# Side-chain preferences of a minibinder against a response regulator domain

The target is a response regulatory domain-containing protein from Azospirillaceae.

Its sequence is: MTTILIIDDSQLARNMVSGMVRGARPDWFIVTAKNADDALEKVNDVVPDVAIVDFNMPGMDGLNLSCALHERFPALDISILTANVQDSIRRKVTDKGFRFVEKPITQDKMRELLATIA

The starting design is a helical minibinder of 93 residues: PTAEEIREITEQVFPILVRLLFEKGRAKGFSDGELERGARRFFRQEKNRRKFLEGVQAAVLERRSKPGDEAALRSMQLIFAEAAVDAIIDEMQ

The site on the target has two parts. One runs from the loop residues Asp9 and Ser10 into a helix that presents Gln11, Leu12, Ala13, Asn15, Met16, Gly19 and Met20. The other comprises the loop from Lys103 to Thr106 and the start of the following helix, with Gln107, Asp108 and Arg111. The binder faces this surface mainly with its third and fourth helices.

All structures and effects on binding described here are inferred by computation, not observed in experiments. Each variant carries one edit and is compared with its parent, the best design up to that point.

## The faces of helices 3 and 4 and the loop between them

Glu54Phe, in binder helix 3, scores below the parent. The glutamate forms a salt bridge with target Lys103, whereas the phenylalanine lies against the target's Ala83. The new nonpolar contact apparently does not make up for the lost charge pair, and Glu54 is retained.

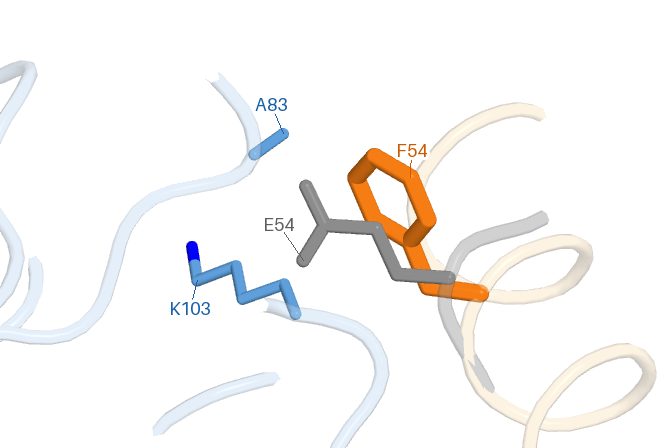
Glu54Phe beside target Ala83 and Lys103, with the old side chain in gray, the new one in orange and target residues in blue. Throughout, dashed lines are the polar contacts of just the one model drawn; the text follows the consensus of the predictions, so the two can differ.

Ala83Val, in binder helix 4, scores far below the parent. The binder's alanine sits against target Asn15 and Met16, and its backbone hydrogen-bonds to Asn15. With valine, the binder cannot be placed reliably on the target, so there are no new contacts to compare. A likely explanation is that the helices approach too closely here to admit two more methyl groups.

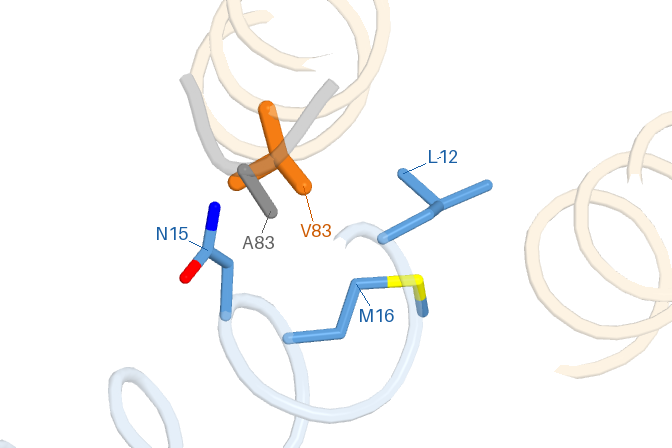
Ala83Val with target Leu12, Asn15 and Met16.

The helix 4 edit Met76Ala falls below the parent. Methionine reaches across target Met16, Met20 and Gln107 and makes a backbone hydrogen bond to Gln107, while alanine only grazes that glutamine. The long, flexible side chain probably matters because it covers a nonpolar patch that a methyl group cannot reach. Met76 stays.

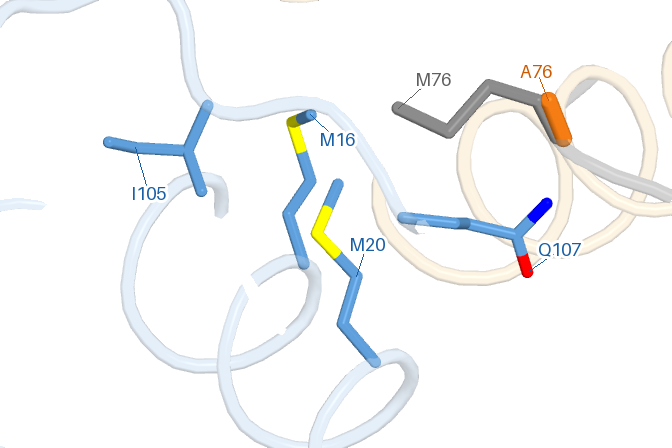
Met76Ala with target Met16, Met20, Ile105 and Gln107.

Lys66Arg, in the loop between binder helices 3 and 4, scores above the parent and is carried forward. Both residues form a salt bridge with target Asp108, but the lysine also lies near the positive charge of target Arg111, which the arginine avoids in this model. Reduced repulsion may contribute, as may the broader range of hydrogen-bond geometries that a guanidinium group offers to a carboxylate.

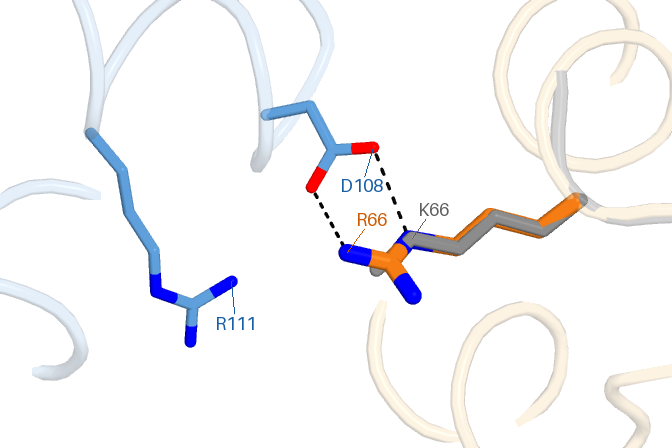
Lys66Arg with target Asp108 and Arg111.

With Ala83Ser in helix 4, the design scores below its new parent. Serine preserves the alanine's contacts with target Asn15 and Met16 and adds hydrogen bonds to the backbone of both. Extra hydrogen bonds need not be a net gain: a hydroxyl must shed water to enter an interface, and it takes up additional room. Those costs seem to dominate here.

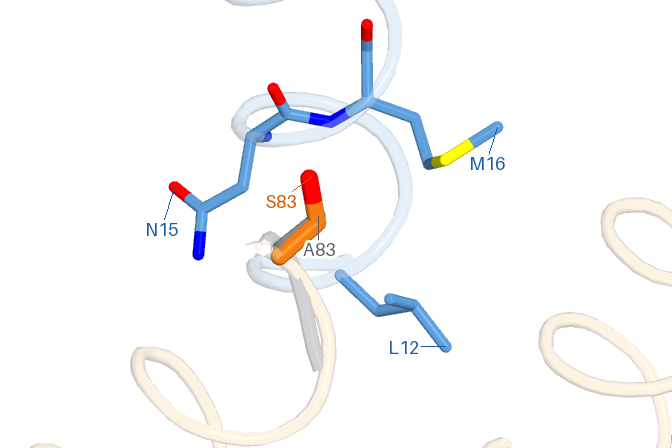
Ala83Ser beside target Leu12, Asn15 and Met16.

Ala83Ile scores far below the parent. The alanine's close fit against target Asn15 and Met16 gives way to a model with no dependable binding arrangement. Isoleucine, like valine, branches right beside the backbone, and its hydrophobicity is presumably of no use where there is no space to bury it.

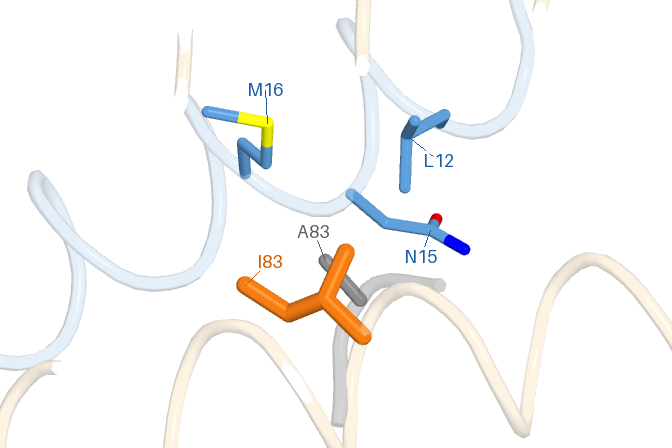
Ala83Ile beside target Leu12, Asn15 and Met16.

## Helix 3 and the adjoining loop

Ser65Asn, at the end of binder helix 3, scores about level with the parent. Serine makes only marginal contact with target Asp108, and asparagine has no persistent partner on the target. Although binder Leu61 gains a contact with target Thr106, exchanging one small polar residue for another at this edge seems to matter little. The edit is not kept.

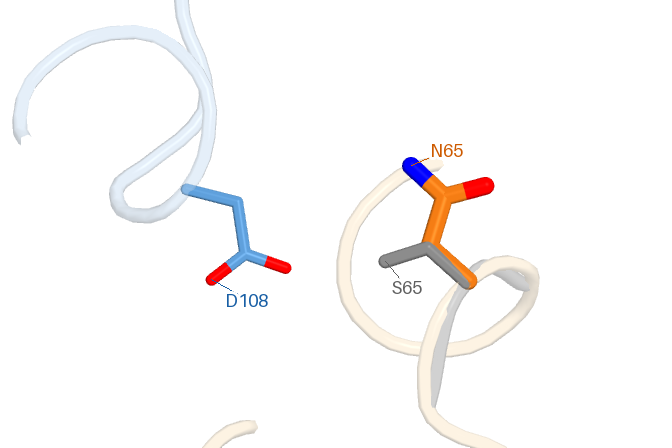
Ser65Asn with target Asp108.

Earlier in the same helix, Lys51Tyr scores neither clearly above nor below the parent. Lysine forms salt bridges with target Asp8 and Asp54 and touches Ser10 and Leu12, but it also lies near the like-charged target Lys103. Tyrosine instead hydrogen-bonds to target Asp9 and rests on Ser10, Leu12 and Ala13. The new contacts and the relief of repulsion may roughly offset the lost salt bridges, and the parent is unchanged.

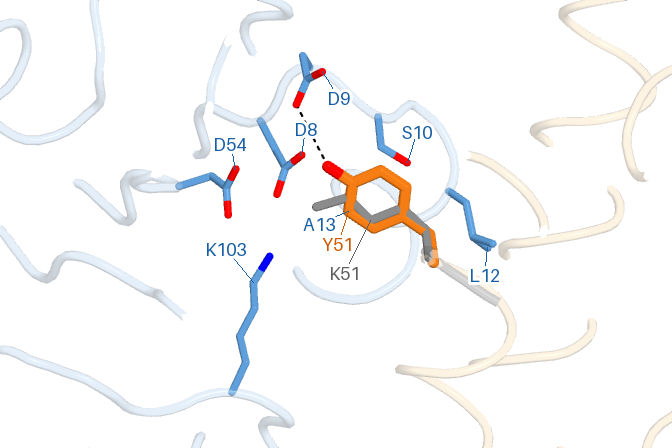
Lys51Tyr among target Asp8, Asp9, Ser10, Leu12, Ala13, Asp54 and Lys103.

Gln57Ala also scores about the same as the parent and is set aside. Both versions of this helix 3 residue touch target Pro104, which suggests that the contact depends on atoms near the backbone and owes little to the glutamine's amide.

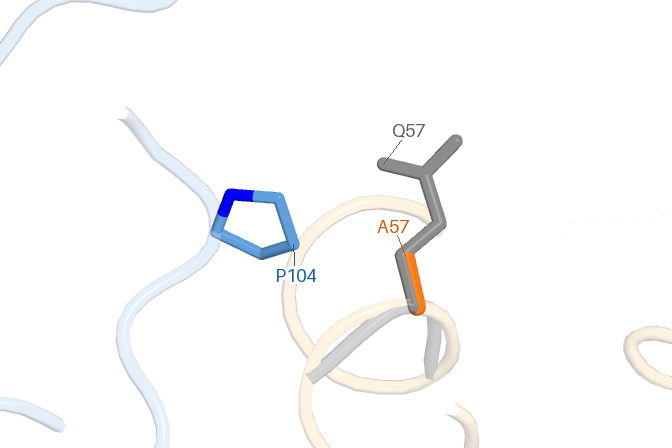
Gln57Ala with target Pro104.

The Lys51Val variant scores above the parent and replaces it. Valine gives up the salt bridges with target Asp8 and Asp54, removes the positive charge near Lys103, and settles against Leu12 and Ala13. Other parts of the binder engage as well: Phe42 in helix 2 meets target Leu12, and Lys47 in helix 3 forms a salt bridge with target Asp9 and a hydrogen bond to its backbone. Tyrosine also removes the charge but brings no gain, so the benefit probably involves valine's compact shape and the neighboring contacts that accompany it.

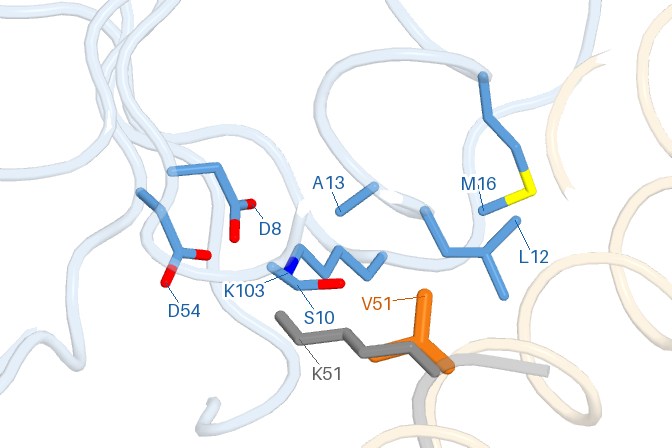
Lys51Val among target Asp8, Ser10, Leu12, Ala13, Met16, Asp54 and Lys103.

In the binder loop, Arg66Asn scores on a par with the parent. Here the arginine leans on target Asp108 and forms a salt bridge with it, but now lies near target Arg111, so avoiding that charge is not a stable feature of arginine. Asparagine makes a neutral hydrogen bond to Asp108, plausibly giving up attraction and repulsion in similar measure. Arg66 is retained, although a salt bridge does not appear essential.

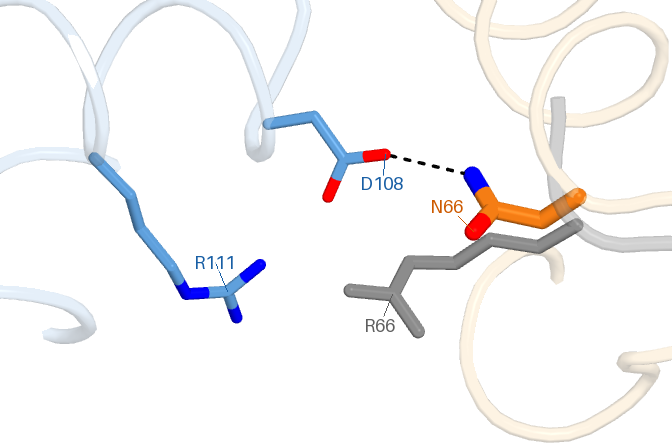
Arg66Asn with target Asp108 and Arg111.

Ala58Leu, in helix 3, drops far below the parent. Alanine touches target Thr106, while leucine spreads over Pro104, Ile105 and Thr106. Elsewhere, binder Asp90 gains contact and a hydrogen bond with target Gln11, but binder Phe42 leaves target Leu12 and binder Lys47 loses its hold on target Asp9. The larger side chain seems to act as a wedge, gaining local contact while shifting the binder away from more valuable interactions.

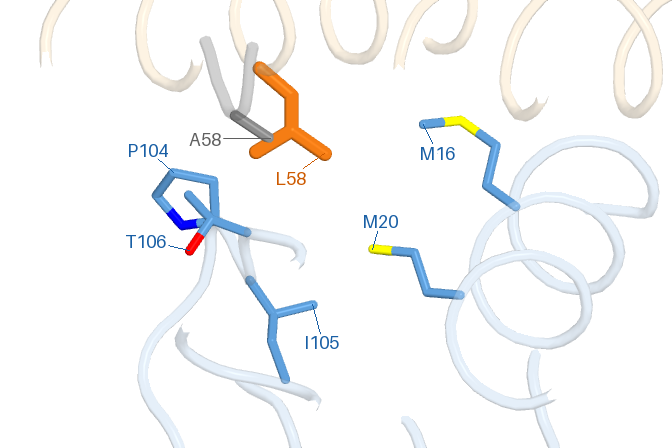
Ala58Leu with target Met16, Met20, Pro104, Ile105 and Thr106.

One helical turn along, Leu61Ile scores much like the parent. Leucine contacts target Pro104 in the parent model, and isoleucine contacts both Pro104 and Thr106. The two isomers appear to cover this target loop about equally well, and Leu61 remains.

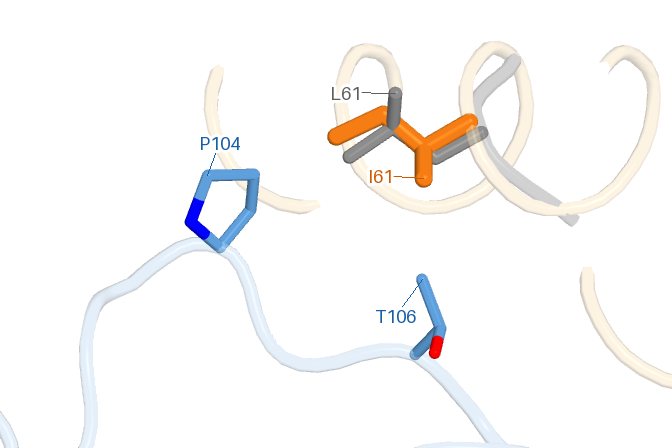
Leu61Ile with target Pro104 and Thr106.

## Helix 4 against the target helices

Gln77Met scores about level with the parent and is not adopted. Neither side chain makes lasting contact with the target, which probably explains why the change in polarity has so little effect. Binder Arg66 loses its close packing against target Asp108, at no evident cost.

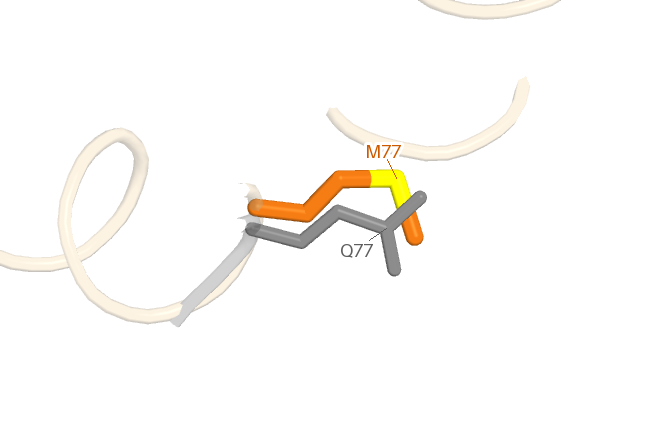
Gln77Met on the binder, with no target residue near enough to be drawn.

Phe80Val scores above the parent and is carried forward. Both side chains contact target Met16, so the differences in contacts lie nearby. Binder Ile79 now also reaches Met16, and the backbone hydrogen bond to target Gln107 passes from binder Met76 to Ala72. Replacing the bulky ring with a smaller nonpolar group may let helix 4 sit more comfortably on the target.

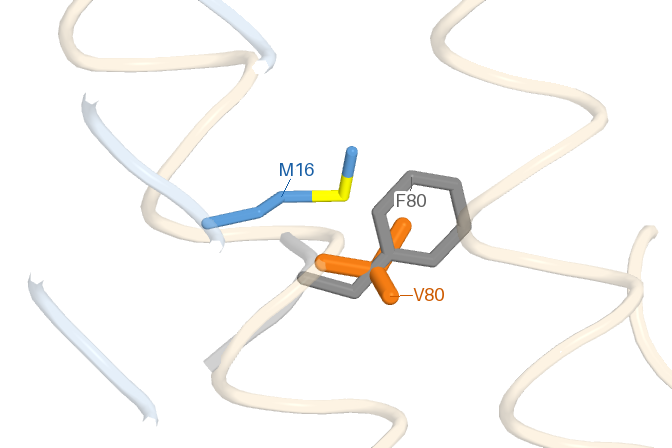
Phe80Val with target Met16.

Ala83Leu scores far below this parent. Alanine still fits against target Asn15 and Met16, whereas the leucine variant yields no trustworthy model of the complex. Leucine branches one carbon farther from the backbone than valine or isoleucine, so the difficulty the three share is more likely their bulk than the position of the branch.

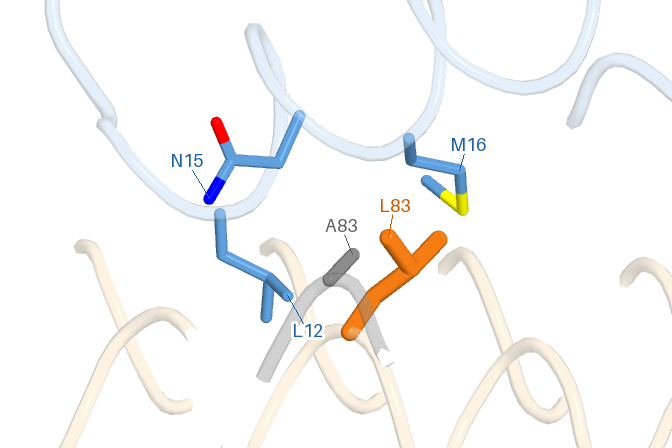
Ala83Leu beside target Leu12, Asn15 and Met16.

A turn farther along helix 4, Ala87Phe scores roughly even with the parent. Either residue lies against target Gln11 and Leu12. With phenylalanine, binder Asp90 gains a hydrogen bond to Gln11, while binder Phe52 loses contact with Leu12. This position seems to have room for a ring without profiting from one, and Ala87 is kept.

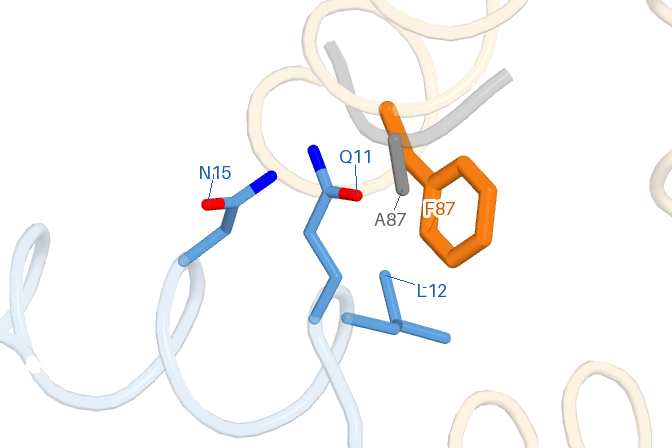
Ala87Phe with target Gln11, Leu12 and Asn15.

Ile79Leu scores about the same as the parent, which stays in place. Both isomers contact target Met16, Gly19, Met20 and Gln107. The backbone hydrogen bond to Gln107 returns from binder Ala72 to Met76, and Met76 loses contact with target Met20. The patch appears to accept either shape of aliphatic side chain through small local adjustments.

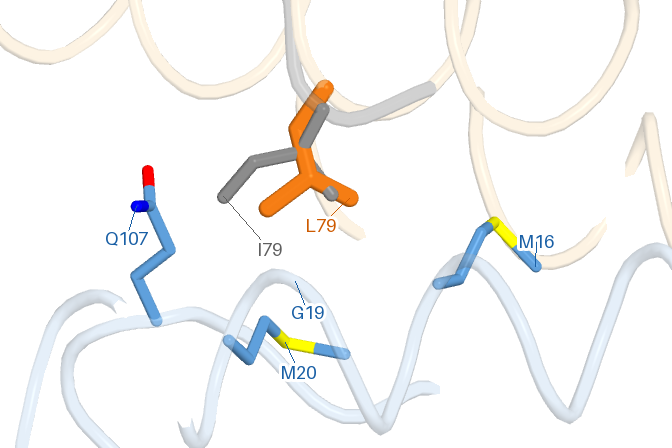
Ile79Leu with target Met16, Gly19, Met20 and Gln107.

## The interface as a whole

The best design of the series combines Lys51Val, Lys66Arg and Phe80Val. It scores far above the starting design, and its interface is predicted with confidence.

Its sequence is: PTAEEIREITEQVFPILVRLLFEKGRAKGFSDGELERGARRFFRQEKNRRVFLEGVQAAVLERRSRPGDEAALRSMQLIVAEAAVDAIIDEMQ

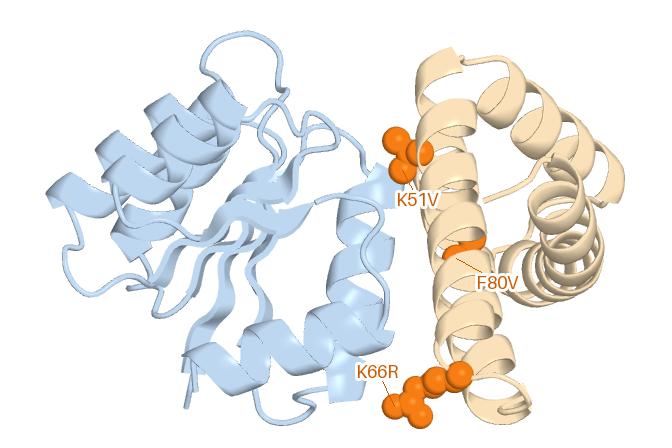
The final complex, with the target in pale blue, the binder in pale orange and the side chains that differ from the start as orange spheres.

The predictions favor a binder with a closely fitted nonpolar center. On helix 4, this means a long side chain such as methionine at position 76, isoleucine or leucine at 79, and valine in preference to phenylalanine at 80, together covering target Met16, Gly19, Met20 and Gln107. On helix 3, a compact valine at 51 suits target Leu12 and Ala13, with binder Phe42 and Phe52 also meeting Leu12. Leucine or isoleucine at binder position 61 covers target Pro104.

Around this center, the models favor glutamate at binder position 54 opposite target Lys103, and arginine or asparagine at 66 opposite target Asp108. Binder Lys47 pairs with target Asp9, and binder Glu62, Ala72 and Ser75 hydrogen-bond to target Gln107, although no variant tests these residues directly. Binder positions 57, 65, 77 and 87 tolerate the edits tried without gaining from them.

The main thing to avoid, according to the predictions, is added bulk at binder positions 58 and 83. Alanine is strongly preferred to leucine at 58, and at 83 it outscores serine and, by a wide margin, valine, isoleucine and leucine. Trimming Met76 to alanine or replacing Glu54 with phenylalanine is also expected to weaken binding.